# Reading a nanobody's interface with HPr

The target is the bacterial phosphocarrier protein HPr: MAYSDKDISKDAVIVNELGLHARSAAKIAEVARHAKSNVWIIKGSEKVDAKSIIDMLTLGCTKGSNITIKIDCQPDIEVLDRIVRLVESGFGE

The starting binder is a nanobody: QLQLVESGGGLVQAGGSMRLSCAASRNIIGILLGWHRQAPGKQRELVAKIFEDLIKYADSVKGRFTISRDNTKNTVYLQMNSLKVEDTAVYYCAAVNPTTAERYWGQGTQVTVSS

The site centres on a helical patch of HPr, where Ile54, Leu57 and Thr58 offer packing surface near the acidic Asp55 and Glu46. All three of the nanobody's binding loops, CDR1 to CDR3, reach it. Numbering is sequential along each chain and follows no antibody scheme.

All structures and outcomes here are computed rather than measured, and real binding may differ. Each step edits the template, meaning the best binder so far.

## The CDR3 loop and its neighbours

Does it help or harm to put threonine in place of Val96 and glutamine in place of Thr100? The valine grazes HPr's Leu57 and Thr58, and the old threonine grazes its Thr62. It harms predicted binding greatly, and the template stays. No reliable pose emerges, so contacts cannot tell us which edit is responsible.

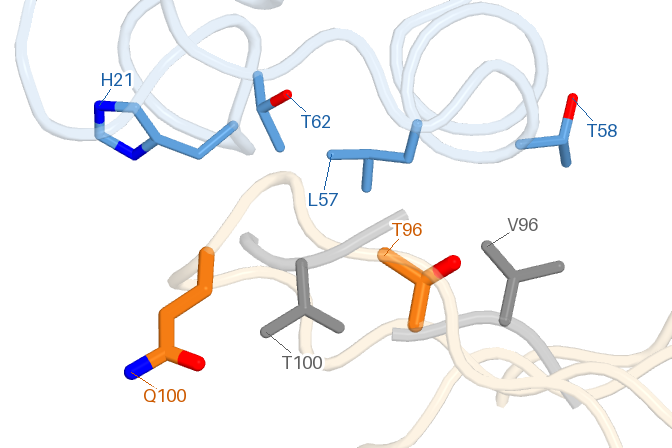
Thr96 and Gln100 near HPr's Leu57, Thr58 and Thr62, with old side chains gray, new ones orange and target residues blue. Only one of the repeated predictions is pictured each time, with dashes for its possible hydrogen bonds; a bond that most other predictions lack is treated as absent in the text.

Should we worry about tyrosine in place of both Ile55 and Thr99, with asparagine in place of Ala101? The first two brush HPr, at Ile54 and at Leu18 and Thr62 respectively, while the alanine rests on its Gly60. Yes, binding is predicted to worsen sharply. The binder finds no dependable placement, perhaps because three larger side chains are hard to accommodate.

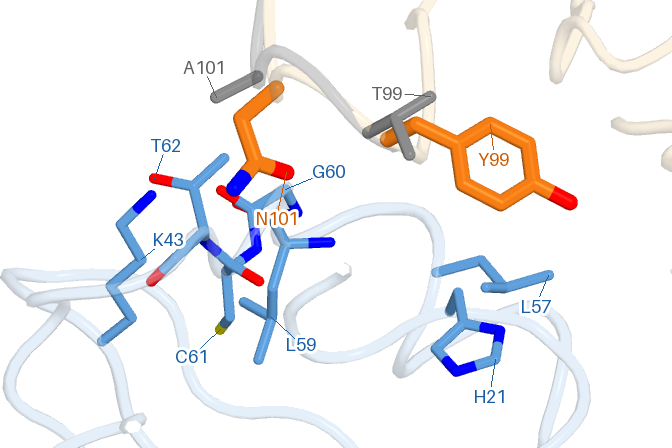
Asn101 and Tyr99 near HPr's His21, Gly60 and Thr62.

Would binding suffer with alanine in place of Lys49, asparagine in place of Thr99 and histidine in place of Ala101? The lysine lies against HPr's Ile54, forms a salt bridge with Asp55 and hydrogen-bonds to Thr58; the other two sit by HPr's Leu18, Thr62 and Gly60. Yes, predicted binding suffers badly.

His101 gains a hydrogen bond to the target's Leu18 backbone and contact with Thr62, and Asn99 touches only lightly. But Ala49 keeps just the Ile54 contact, and binder Arg103 loses its salt bridge to HPr's Glu46. The lost charge pairs probably outweigh the gains.

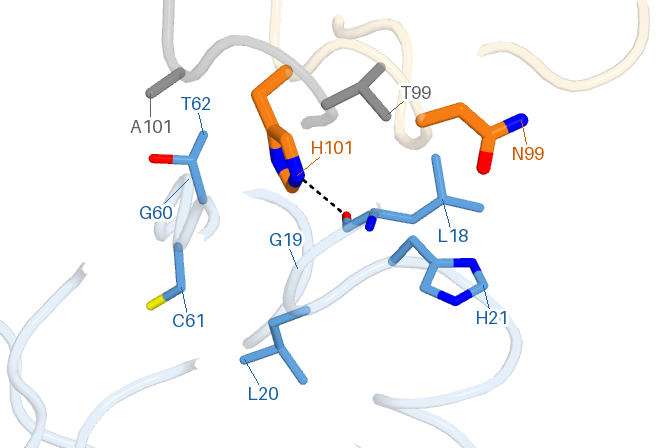
His101 and Asn99 near HPr's Leu18, His21 and Thr62.

## Around the target's Ile54 and Leu57

Could glycine in place of Leu32, methionine in place of Phe51 and valine in place of Pro98 give a tighter hold? All three old residues meet HPr's Leu57; the first two also cover its Ile54, and the leucine reaches Thr58. No, the modelled hold is looser.

Gly32 has no lasting contact, Met51 lies on the target's Ile54 and Thr58, and Val98 keeps Leu57. The binder shifts, bringing its Leu46 and Lys49 to HPr's Glu46, which apparently does not repay the thinner hydrophobic cover.

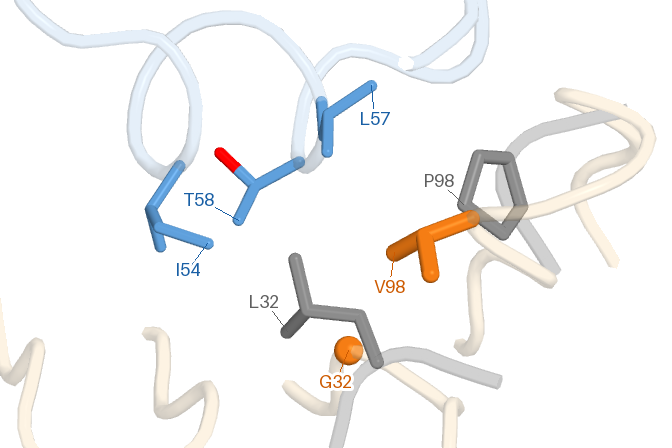
Val98 and Gly32 near HPr's Ile54, Leu57 and Thr58.

Would you expect valine in place of Phe51, with tyrosine in place of both Leu54 and Pro98, to destabilise the complex? Between them, the old residues cover HPr's Ile53, Ile54 and Leu57. Yes, strong destabilisation is predicted. There is no trustworthy pose to inspect, though reshaping three packing residues may spoil the fit.

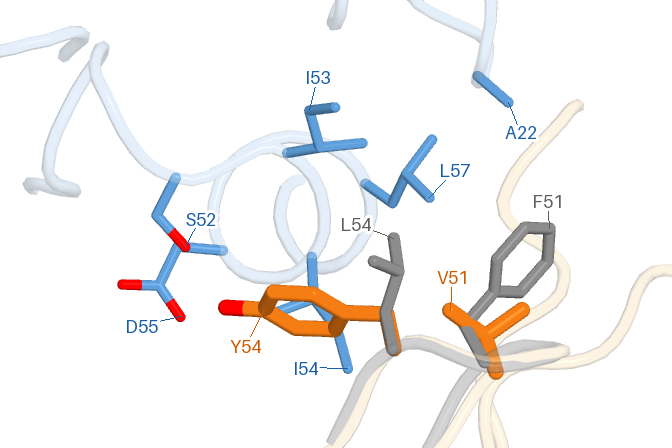
Tyr54 and Val51 near HPr's Ile53, Ile54 and Leu57.

True or false: alanine in place of Phe51 and serine in place of Arg103 boost affinity? The ring covers HPr's Ile54 and Leu57, while the arginine pairs with its Glu46 and hydrogen-bonds to the backbone of Thr58 and Leu59. False; predicted affinity falls steeply. The binder sits differently, with Ala51 out of contact and Ser103 just brushing the target's Leu57. Both replacements are probably too short to do the old jobs.

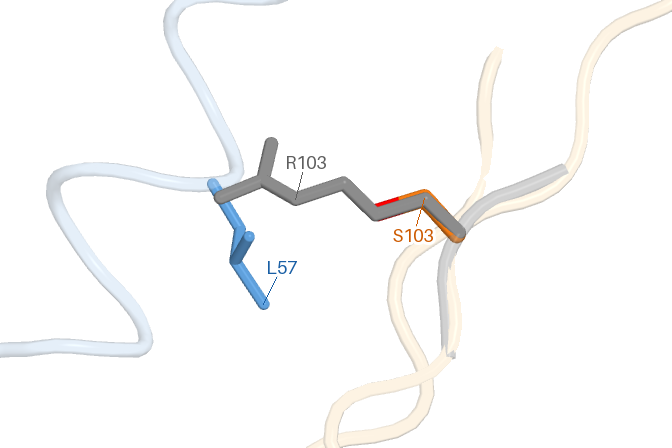
Ser103 near HPr's Leu57.

Do leucine in place of Pro98 and asparagine in place of Arg103 help or harm? The proline leans on HPr's Leu57, and the arginine holds its Glu46 and backbone. They do great harm to computed binding. No convincing pose results, plausibly because asparagine lacks arginine's charge and reach, and leucine lacks proline's restraint on the loop.

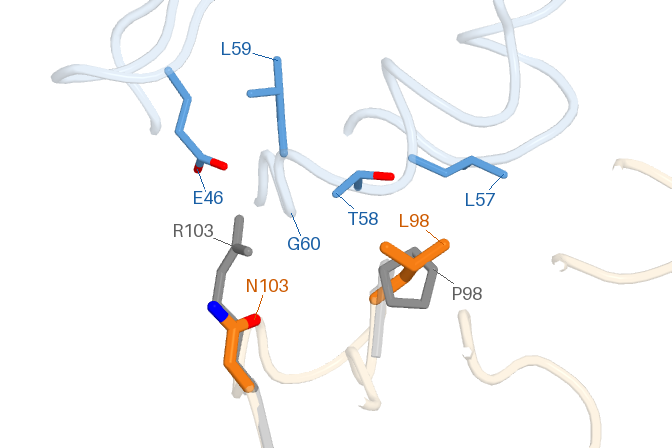
Leu98 and Asn103 near HPr's Glu46, Leu57 and Thr58.

Is there reason to fear threonine in place of Ile50 and alanine in place of Leu54? The isoleucine only skims HPr's Ile54, whereas the leucine nestles against its Ile53 and Ile54. Yes, binding is expected to be far weaker. Thr50 makes no stable contact and Ala54 hardly reaches the target's Ile54, suggesting that CDR2 needs its nonpolar bulk.

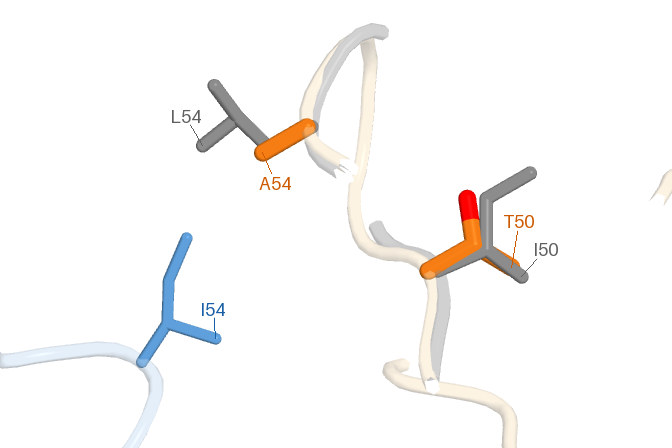
Ala54 and Thr50 near HPr's Ile54.

## The acidic residues and the surface around Thr58

Would binding suffer with valine in place of Pro98, glutamine in place of Ala101 and glutamate in place of Arg103? Their present partners on HPr include Leu57, Gly60 and Glu46, respectively. Yes, modelled binding suffers severely. The placement is uncertain, but setting a negative charge opposite the target's Glu46 is a likely contributor.

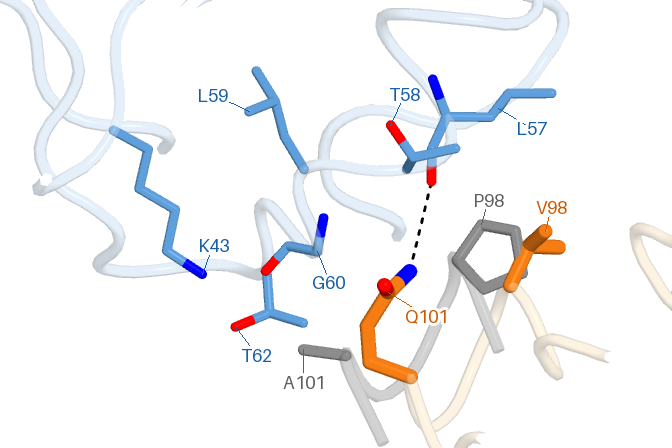
Gln101 and Val98 near HPr's Leu57 and Gly60.

Could serine in place of both Leu32 and Val96, with tryptophan in place of Arg103, tighten the hold? The leucine covers HPr's Ile54, Leu57 and Thr58, the valine grazes the latter two, and the arginine pairs with its Glu46. No, the predicted hold is much looser. No clear pose forms, perhaps because nonpolar surface and a charge pair disappear together.

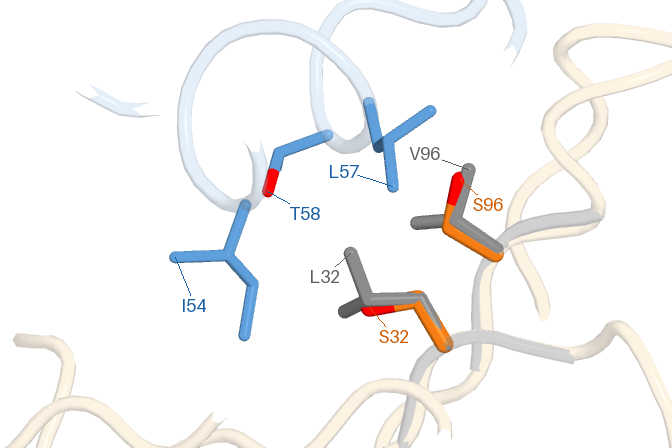
Ser32 and Ser96 near HPr's Ile54, Leu57 and Thr58.

Would you expect valine in place of Leu32, arginine in place of Lys49 and tryptophan in place of Leu54 to destabilise the complex? All three old residues touch HPr's Ile54, and the lysine also bonds to its Asp55 and Thr58. No, the complex is predicted to be more stable, and this design becomes the template.

Val32 now meets only the target's Leu57, Arg49 keeps the Asp55 salt bridge while lying along Ile54 and Thr58, and Trp54 covers Ile54. The pose shifts, so binder Gln43 meets HPr's Ser45, binder Val96 settles on Thr58, and binder Pro98 makes a backbone hydrogen bond with Ala22. Meanwhile Phe51 leaves HPr's Leu57, and Ala101 trades its Gly60 for Leu20 and His21. The new seating may explain the gain, but no single edit can take the credit.

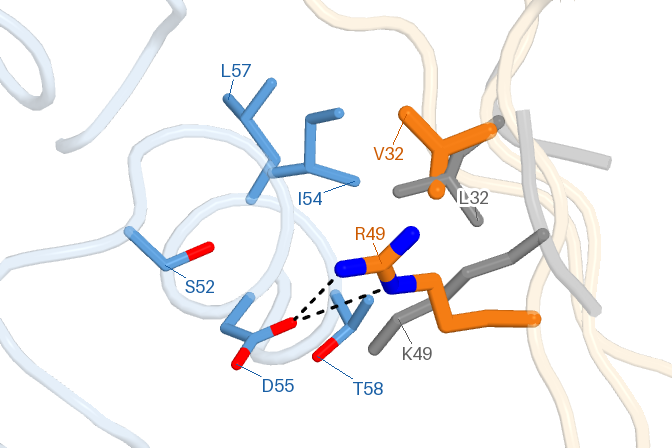
Arg49 and Val32 near HPr's Ile54, Asp55, Leu57 and Thr58.

True or false: isoleucine in place of Val32, lysine in place of Arg49 and methionine in place of Thr100 raise affinity? On HPr, the valine touches Leu57, the arginine spans Ile54, Asp55 and Thr58, and the threonine skims Leu18, His21 and Thr62. False; computed affinity drops. Ile32 adds the target's Thr58, Lys49 retains the salt bridge and Met100 stays peripheral, while Ala101 exchanges HPr's His21 for Gly19. These contacts do not clearly explain the decline.

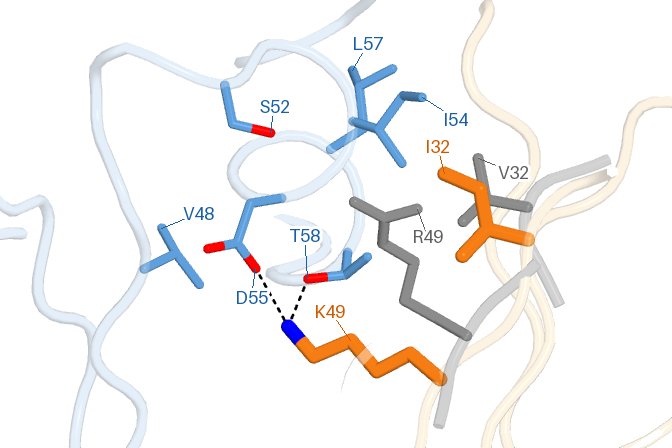
Lys49 and Ile32 near HPr's Asp55, Leu57 and Thr58.

Does lysine in place of Arg49, with proline in place of Val96, help or harm? The arginine pairs with HPr's Asp55, and the valine sits on its Leu57 and Thr58. It harms predicted binding heavily, leaving no credible pose. Lysine supports a pose in earlier designs, so suspicion falls on proline, which restricts the backbone and removes a hydrogen-bond donor.

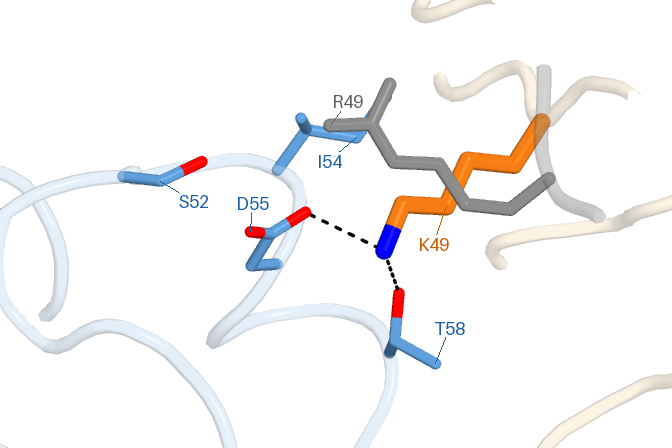
Lys49 near HPr's Ile54, Asp55 and Thr58.

## CDR2 and CDR3 across the site

Should isoleucine in place of Val96 and aspartate in place of Ala101 worry us? The valine rests on HPr's Leu57 and Thr58, the alanine on its Leu20 and His21. Yes, much weaker binding is predicted.

Asp101 gains a salt bridge to the target's Lys43, but Ile96 keeps only Thr58. The binder shifts, losing the bridge from Arg49 to HPr's Asp55 and the backbone bond to its Ala22. A new charge pair, it seems, need not make up for a disturbed fit.

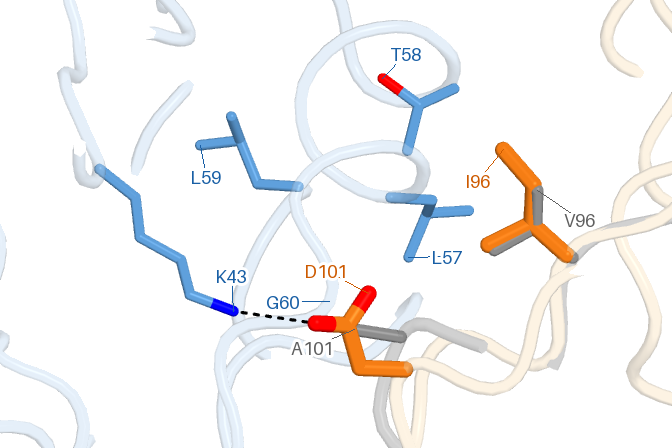
Asp101 and Ile96 near HPr's Lys43, Thr58 and Gly60.

Would binding suffer with lysine in place of Arg49, leucine in place of Trp54 and glycine in place of Ala101? On HPr, the arginine holds Asp55, the tryptophan Ile54, and the alanine Leu20 and His21. No, predicted binding holds about steady, and the template is kept.

Lys49 and Leu54 recover their original contacts, while Gly101 scarcely touches HPr. The shifted binder loses the target's Ser45 and the Ala22 hydrogen bond, but Phe51 gains packing against HPr's Ala22 and Leu57. The trades seem to balance.

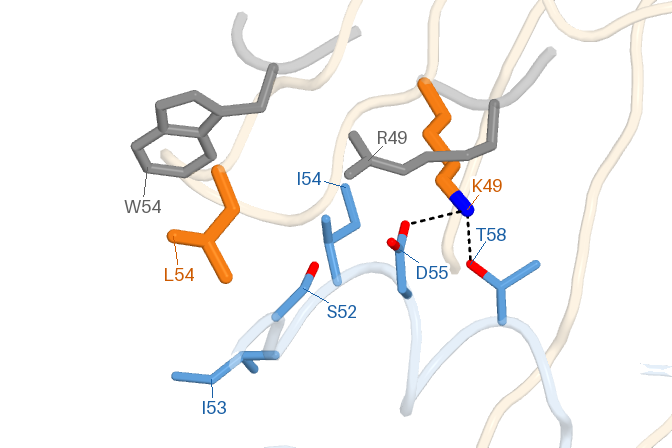
Lys49 and Leu54 near HPr's Ile53, Ile54 and Asp55.

Could tyrosine in place of Val32, tryptophan in place of Val96 and valine in place of Arg103 strengthen the grip? Both old valines touch HPr's Leu57, and the arginine engages its Glu46, Thr58 and Leu59, although close to the positive Lys43. No, the modelled grip is far weaker. No settled pose appears; the rings may crowd the helix just as the arginine's bonds are lost.

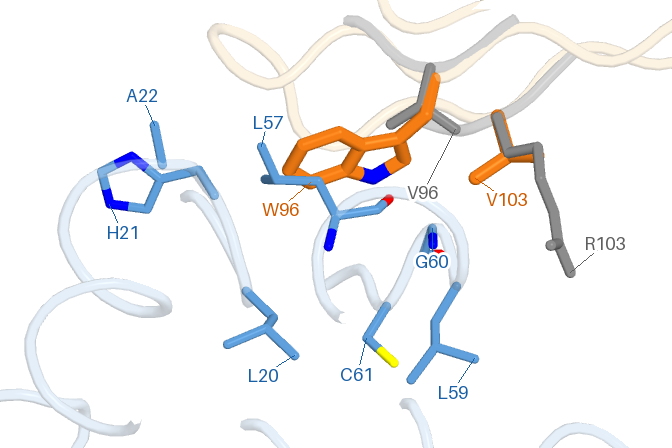
Val103 and Trp96 near HPr's Leu57, Leu59 and Gly60.

Would you expect glycine in place of Asp53 and serine in place of Thr99 to destabilise the complex? The aspartate has no regular partner on HPr, and the threonine brushes its Leu18 and His21. No, the complex is predicted to be stabilised, and both edits enter the template. Gly53 remains out of contact and Ser99 brushes the same residues, so contacts offer no explanation. Altered loop flexibility or the removal of a negative charge might contribute.

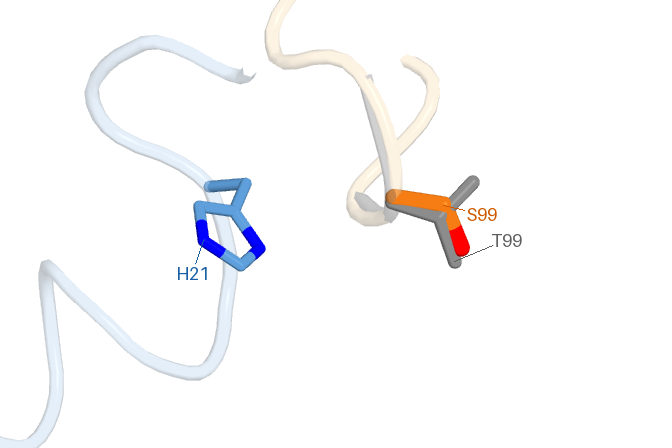
Ser99 near HPr's His21.

True or false: leucine in place of both Trp54 and Val96, with glycine in place of Ala101, boosts affinity? On HPr, the tryptophan covers Ile54, the valine Leu57 and Thr58, and the alanine Leu20 and His21. False; expected affinity plunges, and the binder cannot be placed reliably. Leu54 and Gly101 are tolerated together in an earlier step, which points to Leu96, though the other residues differ too.

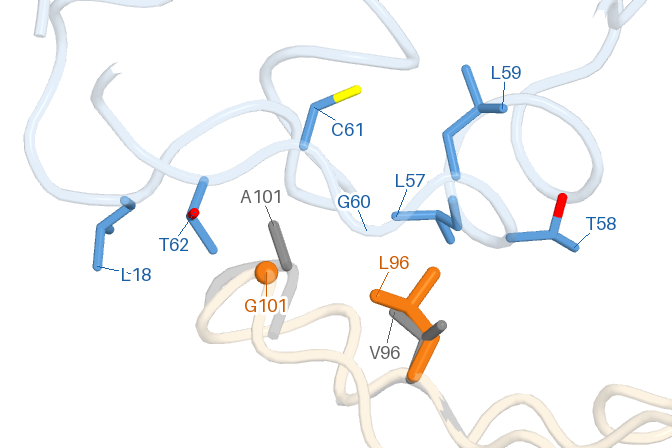
Gly101 and Leu96 near HPr's Leu57, Thr58 and Gly60.

## The whole interface

The best design overall carries forward Val32, Arg49, Gly53, Trp54 and Ser99: QLQLVESGGGLVQAGGSMRLSCAASRNIIGIVLGWHRQAPGKQRELVARIFEGWIKYADSVKGRFTISRDNTKNTVYLQMNSLKVEDTAVYYCAAVNPSTAERYWGQGTQVTVSS

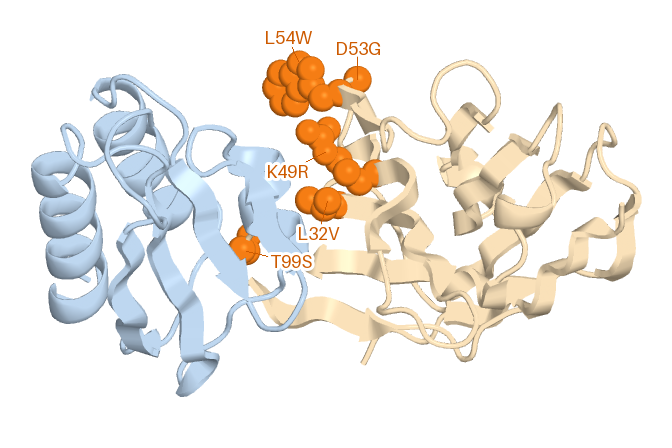
The final complex, with HPr pale blue, the binder pale orange and side chains that differ from the start as orange spheres.

What, then, does HPr want from a binder? The predictions favor nonpolar cover for its helix: binder Phe51 and Trp54 on the target's Ile54, and binder Val32, Val96 and Pro98 on its Leu57. Leucine also serves at binder positions 32 and 54. Position 101 seems to suit a small residue, with alanine lying against HPr's Leu20 and His21.

They also favor long, positive side chains facing the acids. Arginine or lysine at binder position 49 pairs with HPr's Asp55, as does the binder's unedited Lys56. Binder Arg103 holds both the target's Glu46 and its backbone at Thr58 and Leu59, while framework His36 adds a hydrogen bond to that glutamate.

The things to avoid appear to be stripping bulk from the hydrophobic patch, enlarging binder Ala101, and replacing binder Val96 or Arg103. Every design with either replacement fares far worse in the predictions, although each carries other edits, so the rule for any one position remains an inference.